# Side-chain chemistry at an antibody interface with RelE toxin

The site studied here on the addiction module toxin RelE mixes acidic side chains with valines and aromatic rings. A binder must cover the nonpolar surfaces without stripping nearby charges of their polar partners. All structures and binding outcomes here are computed predictions, with none measured experimentally.

Target sequence: MRVEYDPDFLKQLKKLDVRIRNRFKKVIIIFSKDPNNSVLNNHKLKDEWVGYRSIDVTNDYRAIYEEVKVGNETFAYFSAFGTHEELYSSIN

Starting antibody Fv: VH: QVQLVQSGSELKKPGASVKVSCKASGYTDDNYRINWVRQAPGQGLEWMGWIHVGEGAPTYAQGFTGRFVFSLDTSVSTAYLQISSLKAEDTAVYYCARKVRLYDPILGQLVWTTVWGQGTTVTVSS VL: DIQMTQSPSTLSASVGDRVTITCRASQSILSYLAWYQQKPGKAPKLLIYKASNLQSGVPSRFSGSGSGTEFTLTISSLQPDDFATYYCQQDYRLRYTFGQGTKLEIK

This is the structural model for those sequences.
Amino acid sequence: MRVEYDPDFLKQLKKLDVRIRNRFKKVIIIFSKDPNNSVLNNHKLKDEWVGYRSIDVTNDYRAIYEEVKVGNETFAYFSAFGTHEELYSSIN
Amino acid sequence: QVQLVQSGSELKKPGASVKVSCKASGYTDDNYRINWVRQAPGQGLEWMGWIHVGEGAPTYAQGFTGRFVFSLDTSVSTAYLQISSLKAEDTAVYYCARKVRLYDPILGQLVWTTVWGQGTTVTVSS
Amino acid sequence: DIQMTQSPSTLSASVGDRVTITCRASQSILSYLAWYQQKPGKAPKLLIYKASNLQSGVPSRFSGSGSGTEFTLTISSLQPDDFATYYCQQDYRLRYTFGQGTKLEIK
């Protein structure tokens, strides 16, 4: 699966502890080879996040992406990174 | 190109219902949202919520969880806003709008524009 | 929902002036803020997306800045066509609320 990143996703990632950043690097290699790998817990989001997907990076950190079509190609576009609370606490 | 064309103006009495349509043209996939925005005469823009086209799932802003219903007819690429038990304060222009996101390979990111319907004036008077 | 507060509500200015409109969010929205221009009887027009990105076809005298909770729209040299109402809109986490608007009038 081809992967692209929103600049704000990268800014969020840069602010995090090197341990979390290194874990994401490992997770994204797994994702690129097989986005359905069970360690990712890759799933569609519901409610206000409908149309997006989540993968696990640590026990608490999640990376949020959407599938983007350009011509005949589909790639993953990562747009949000945060803890479960940070990502979902703004949902009423 | 993506276009949103809304149904014509409506004149209604209090207690009636209205159904505003928003027809999308130009090809799009089913992973997008149609937003509804209200603007009362002389007032600002109010986001009412959206409906996700592929899942049919609506989300409503605070204050719009009662008499306002979003729906879809995907066979004609049309979103609907239904307002029941109309009140004089429902007099407004109602817009549908959609964010159109395109991947720019030079920038390496999604770039955005917003497409707006022309607006539908609903007037509620006795 | 995230509340957006614009300041000022009305701004009087002359052609050639530099004007600044501010928008404050009730919580951090990172850079997920758009600016719209609206003229009477017309749908809003997107000027700025993601806080600072100028929409194609928008004059370079328009600029946006800010992140977190504080954002500004600046018009560096006001033109006659710029007298309109301006709205900020947050689009953080897929809920999209507007500021109350700023009416920019001829002084």

Numbering is sequential along each chain. Antibody residues are labelled VH or VL, and unlabelled residues belong to the target. Each design is built from, and compared with, the best design so far.

## The CDR-H3 edge and the Glu48–Tyr52 loop

The first design mutates VH glutamine 109, which rests against Pro7, to arginine. Predicted binding is essentially unchanged, and the mutation is not kept. The arginine finds no steady partner, while VH Tyr103 shifts its hydrogen bond from Glu4 to Arg2. Gains and losses along CDR-H3 may cancel.

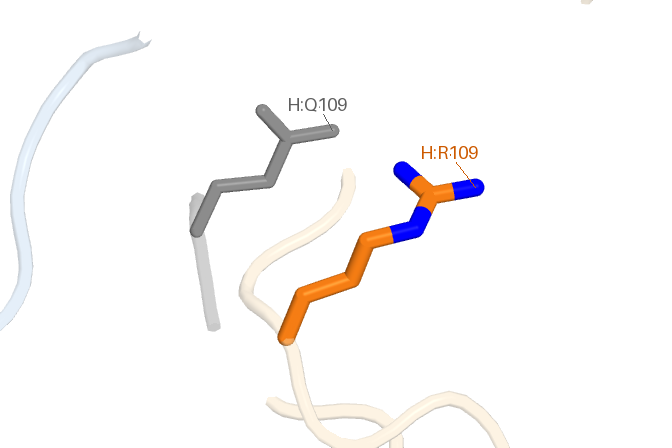
VH glutamine 109 (gray, old binder overlaid on the new pose) to arginine (orange), with target residues, otherwise blue, too distant to draw. Here and below, any dashes link polar atoms that lie close in one sampled model; a bond that most other predictions lack is treated as absent in the text.

VH histidine 52, which lies against Val50, is mutated to arginine. Predicted binding is far weaker. The complex has no reliable modelled arrangement, so the cause is uncertain, though a long cation may fit poorly beside the valine.

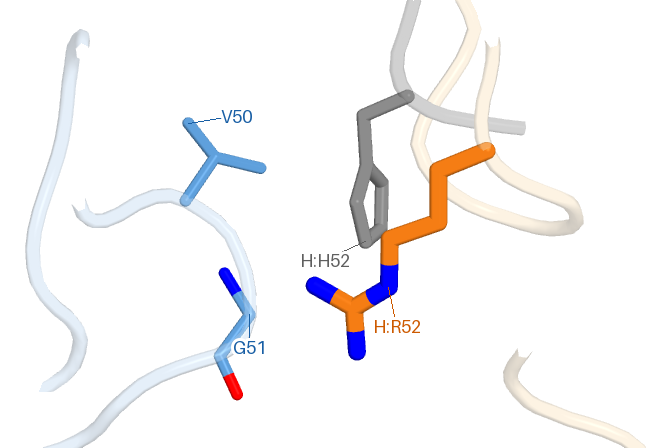
VH histidine 52 to arginine, near target Val50 and Gly51.

VL arginine 93, in contact with Trp49, is mutated to leucine. This design is a poorer predicted binder. Leucine still touches Trp49, so the contacts do not explain the decline.

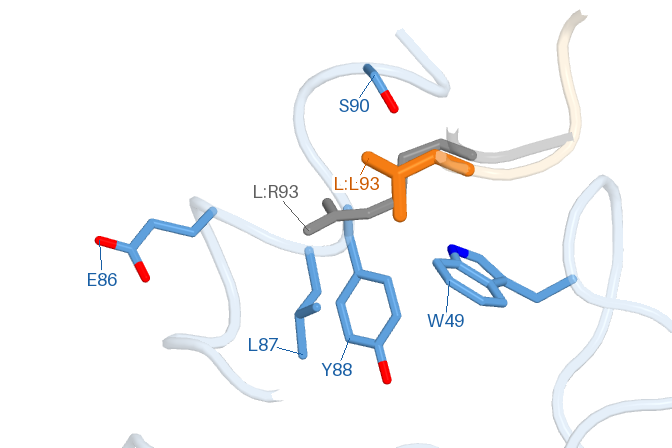
VL arginine 93 to leucine, near target Trp49, Glu86, Leu87 and Ser90.

VL leucine 94, which sits against Trp49 and Tyr52, is mutated to phenylalanine. Predicted binding is stronger, and the mutation is carried forward. The ring keeps both contacts and reaches Glu48, whose backbone gains a hydrogen bond from VH Arg33. A broad, flat side chain probably covers this aromatic patch more fully.

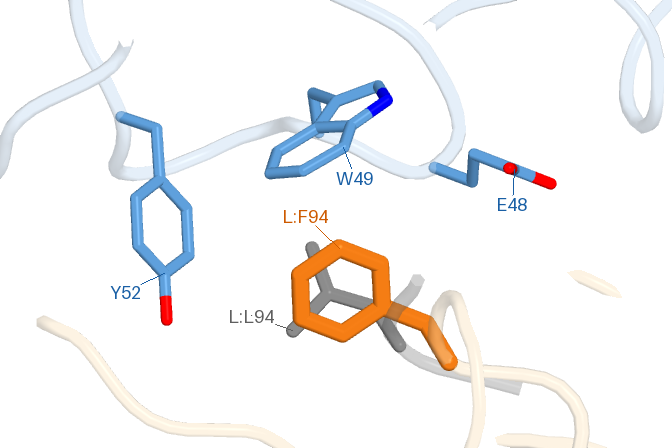
VL leucine 94 to phenylalanine, near target Glu48, Trp49 and Tyr52.

The next design mutates VH glutamate 55 to tryptophan and VH glutamine 109 to tryptophan, replacing residues that touch Val50 and Pro7, respectively. It comes out far behind in the prediction. VH Trp55 meets Lys44 and Val50, VH Trp109 has no stable contact, and VH Tyr103 loses Glu4. Either bulky ring could be responsible.

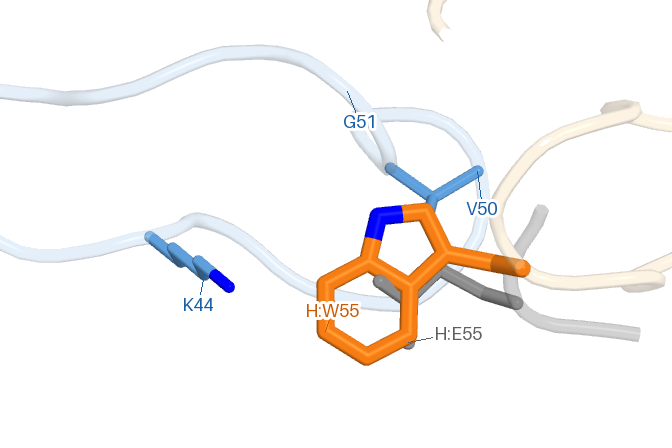
VH glutamate 55 to tryptophan, near target Lys44, Val50 and Gly51.

## The Gly51 backbone and its surroundings

VH asparagine 31, which hydrogen-bonds to the Gly51 backbone, is mutated to isoleucine. Predicted binding is greatly reduced. Isoleucine only grazes Glu67, and its hydrocarbon side chain cannot supply the hydrogen bond, a likely cause of the loss.

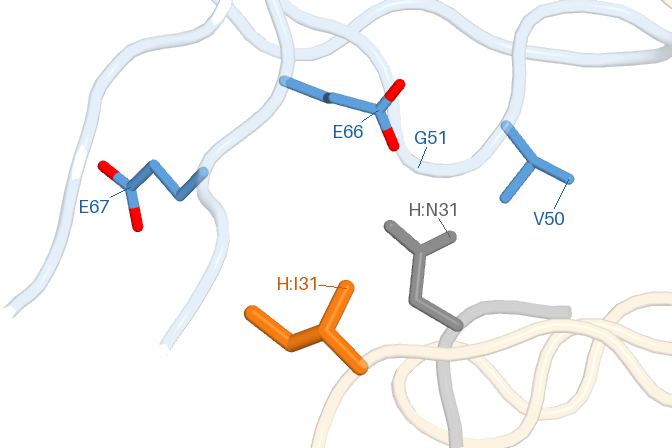
VH asparagine 31 to isoleucine, near target Val50, Gly51, Glu66 and Glu67.

VH histidine 52 to glutamine is paired with VL arginine 95 to histidine. Beforehand, the former contacts Val50 and the latter brushes Glu48. The result is a much poorer predicted binder. With no dependable placement on the target, there are no contacts to interpret, and neither mutation can be singled out.

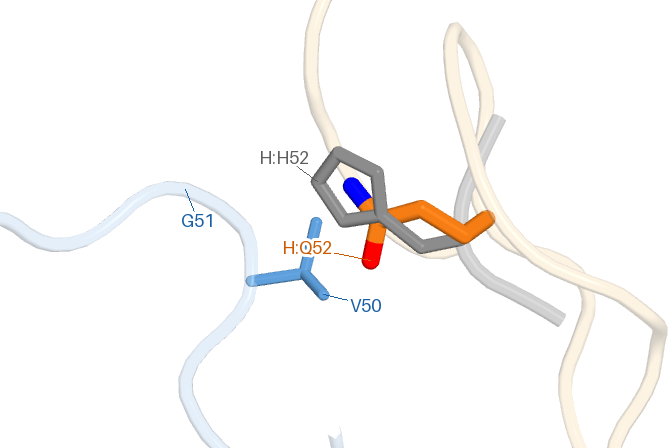
VH histidine 52 to glutamine, near target Val50 and Gly51.

Another design combines VH glutamate 55 to tyrosine with VL arginine 93 to alanine, at positions touching Val50 and Trp49, respectively. Predicted binding is far weaker, and the modelled arrangement is again uncertain. Removing either charge might matter, but the pair leaves this unresolved.

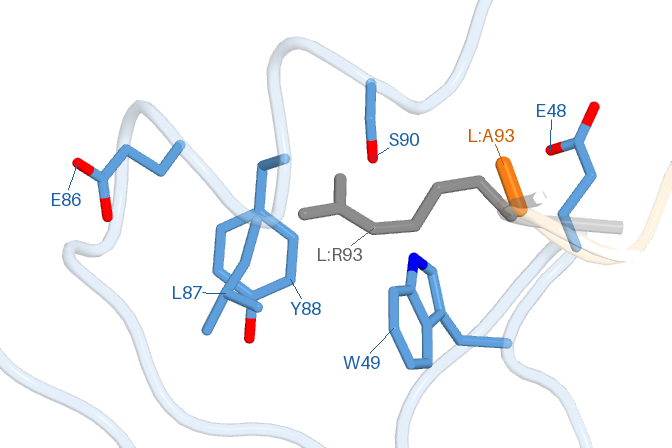
VL arginine 93 to alanine, near target Trp49, Glu86, Leu87 and Ser90.

VL phenylalanine 94, which spans Glu48, Trp49 and Tyr52, is mutated to isoleucine. The design falls far behind in the prediction. Of those contacts, only Glu48 remains. Since leucine reaches both aromatic residues, the problem is probably isoleucine's shape, which branches close to the backbone.

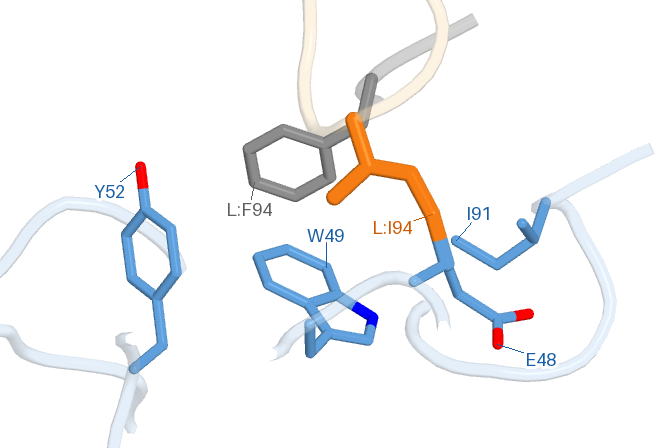
VL phenylalanine 94 to isoleucine, near target Glu48, Trp49 and Tyr52.

VH asparagine 31 to leucine accompanies VH glycine 108 to tyrosine. The asparagine bonds to the Gly51 backbone, and the glycine lightly touches Tyr5 and Tyr77. Predicted binding is sharply reduced. Leucine scarcely reaches Gly51, and tyrosine only skims Glu4, Tyr5 and Tyr77. The missing backbone bond is again a plausible cause, although the added ring may contribute.

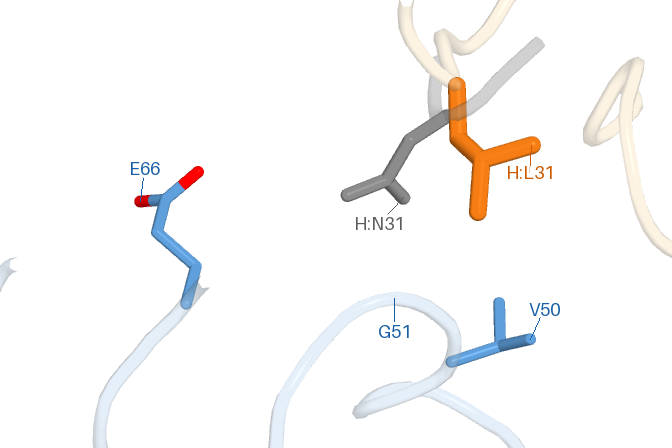
VH asparagine 31 to leucine, near target Val50, Gly51 and Glu66.

## The Glu66 strand and the adjoining loop

VH arginine 101, which forms a salt bridge with Glu66 and a hydrogen bond with Tyr52, is mutated to tyrosine. This is a better predicted binder and becomes the best design so far. Tyrosine hydrogen-bonds to Glu66 and lies against Glu66, Val68 and Tyr77, while VH Asn31 gains a bond to the Glu67 backbone. The ring likely helps by covering nonpolar surface while its hydroxyl satisfies the acid.

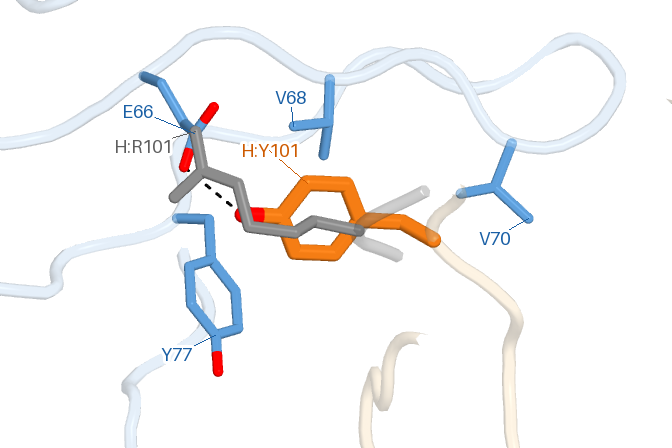
VH arginine 101 to tyrosine, with the old binder overlaid on the new pose, near target Glu66, Val68 and Tyr77.

VL phenylalanine 94, still against Glu48, Trp49 and Tyr52, is mutated to histidine. Predicted binding is about the same, so phenylalanine stays. Histidine preserves these contacts, suggesting that a flat ring matters more here than hydrophobicity alone.

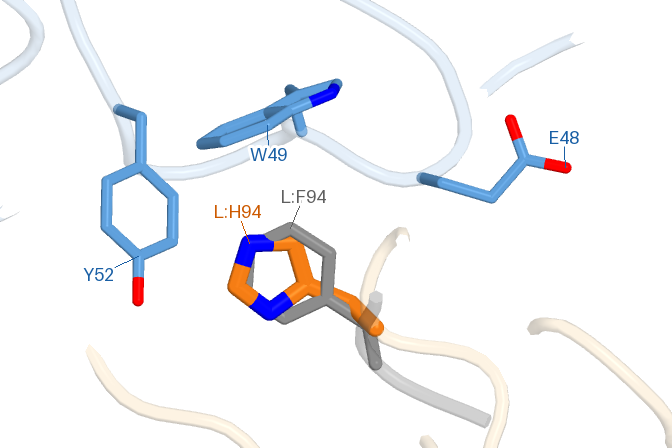
VL phenylalanine 94 to histidine, near target Glu48, Trp49 and Tyr52.

VH asparagine 31 to arginine is combined with VH tyrosine 101 to lysine. The asparagine bridges the Gly51 and Glu67 backbones, and the tyrosine covers Glu66, Val68 and Tyr77. Predicted binding is much weaker. Arginine keeps the Glu67 bond but loses Gly51, while lysine forms a salt bridge with Glu66 without the ring's packing. Complementary charge apparently cannot make up for these losses.

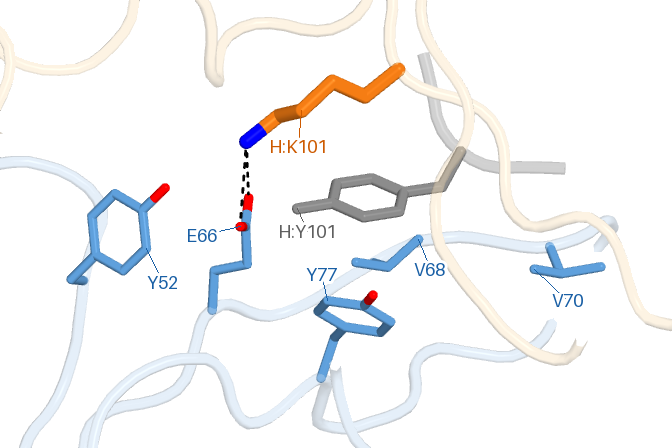
VH tyrosine 101 to lysine, near target Glu66, Val68 and Tyr77.

VH aspartate 29, which leans on Lys69, is mutated to glutamate. The design comes out roughly level in the prediction, and aspartate is retained. Glutamate makes the same contact, so the extra length seems to add little.

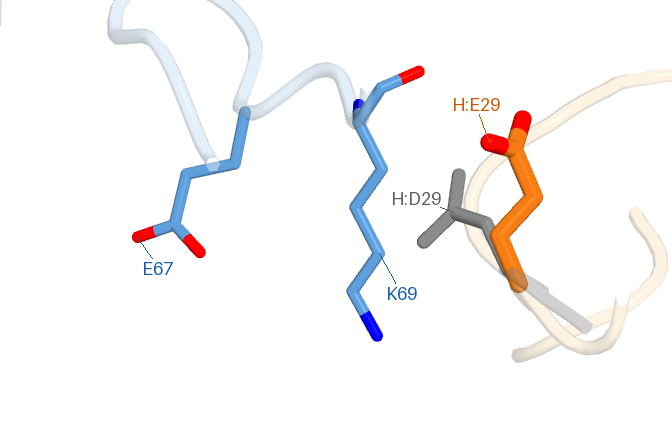
VH aspartate 29 to glutamate, near target Glu67 and Lys69.

## The Asp6–Gln12 segment and neighbouring strands

VL tyrosine 32, in marginal contact with Ser79, is mutated to arginine. Predicted binding is effectively unchanged, and tyrosine stays. Arginine has no consistent partner, although VH Lys99 gains a salt bridge with Glu66. The mutated position is probably peripheral.

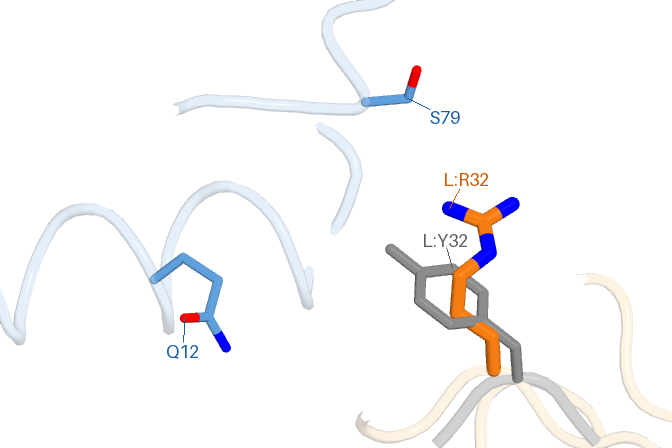
VL tyrosine 32 to arginine, near target Gln12 and Ser79.

VH leucine 102 to serine is paired with VH glutamine 109 to arginine, replacing residues that just brush Val70 and Glu4, respectively. Predicted binding is improved, and both mutations are kept. Serine still grazes Val70, and arginine rests on Pro7. VH Lys99 gains a salt bridge with Glu66, and VH Trp112 meets Tyr77 and hydrogen-bonds to Asp6, which loses its salt bridge with VL Lys50. CDR-H3 may settle better as a whole. The arginine alone makes no clear difference in the starting background, and neither mutation can take sole credit here.

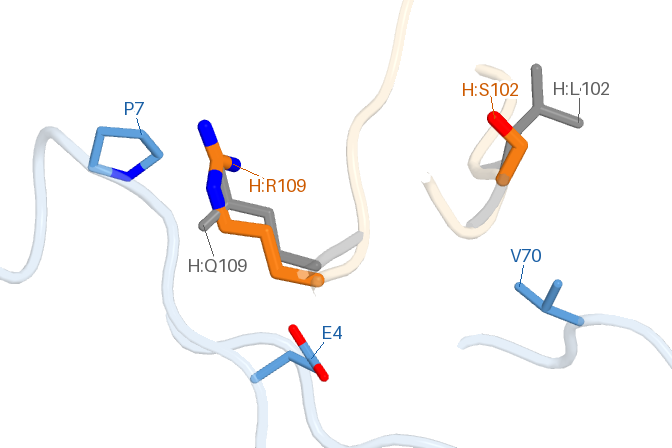
VH glutamine 109 to arginine and VH leucine 102 to serine, near target Glu4, Pro7 and Val70.

VH tryptophan 112 to tyrosine accompanies VL lysine 50 to histidine. The tryptophan engages Asp6 and Tyr77, and the lysine forms a salt bridge with Asp8. This design comes out behind in the prediction. Tyrosine holds no steady contact, and histidine touches Asp8 without the salt bridge. Poorer pairing with either aspartate could account for the result.

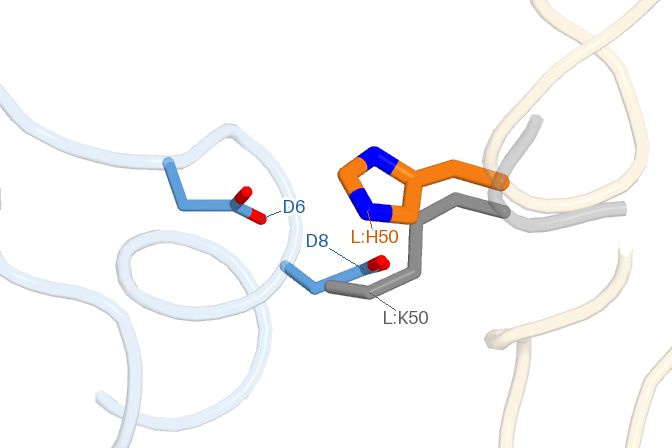
VL lysine 50 to histidine, with the old binder overlaid on the new pose, near target Asp6 and Asp8.

## The whole interface

The overall best design combines VL leucine 94 to phenylalanine, VH arginine 101 to tyrosine, VH leucine 102 to serine and VH glutamine 109 to arginine. It is a far better predicted binder than the start, with a confidently modelled interface.

Final sequence: VH: QVQLVQSGSELKKPGASVKVSCKASGYTDDNYRINWVRQAPGQGLEWMGWIHVGEGAPTYAQGFTGRFVFSLDTSVSTAYLQISSLKAEDTAVYYCARKVYSYDPILGRLVWTTVWGQGTTVTVSS VL: DIQMTQSPSTLSASVGDRVTITCRASQSILSYLAWYQQKPGKAPKLLIYKASNLQSGVPSRFSGSGSGTEFTLTISSLQPDDFATYYCQQDYRFRYTFGQGTKLEIK

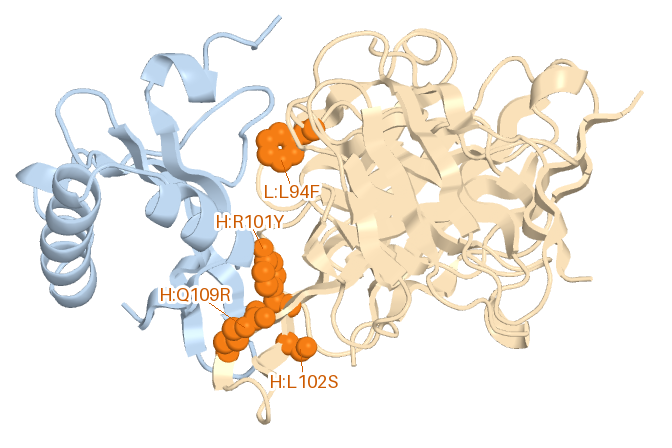
The final complex, with the target pale blue, the binder pale orange and mutated side chains as orange spheres.

The predictions favor rings where the target mixes acidic and nonpolar groups: phenylalanine or histidine at VL 94 against Glu48, Trp49 and Tyr52, and tyrosine at VH 101 against Glu66, Val68 and Tyr77. They also favor a compact hydrogen-bonding side chain, VH Asn31, between the Gly51 and Glu67 backbones, with VH His52 beside Val50.

In the final model, VH Leu110 covers Val70, Phe75 and Tyr77, while VH Lys99, VH Trp112 and VL Lys50 partner Glu66, Asp6 and Asp8, respectively. VH Arg33 and VL Arg93 add hydrogen bonds to the target backbone. VH Ser102 and VH Arg109 are supported only as a pair.

The predictions argue against aliphatic residues at VH 31 or VL 93, isoleucine at VL 94 and arginine at VH 52. Despite the site's acidity, they favor fitted shapes and well-placed polar partners over simply adding positive charge.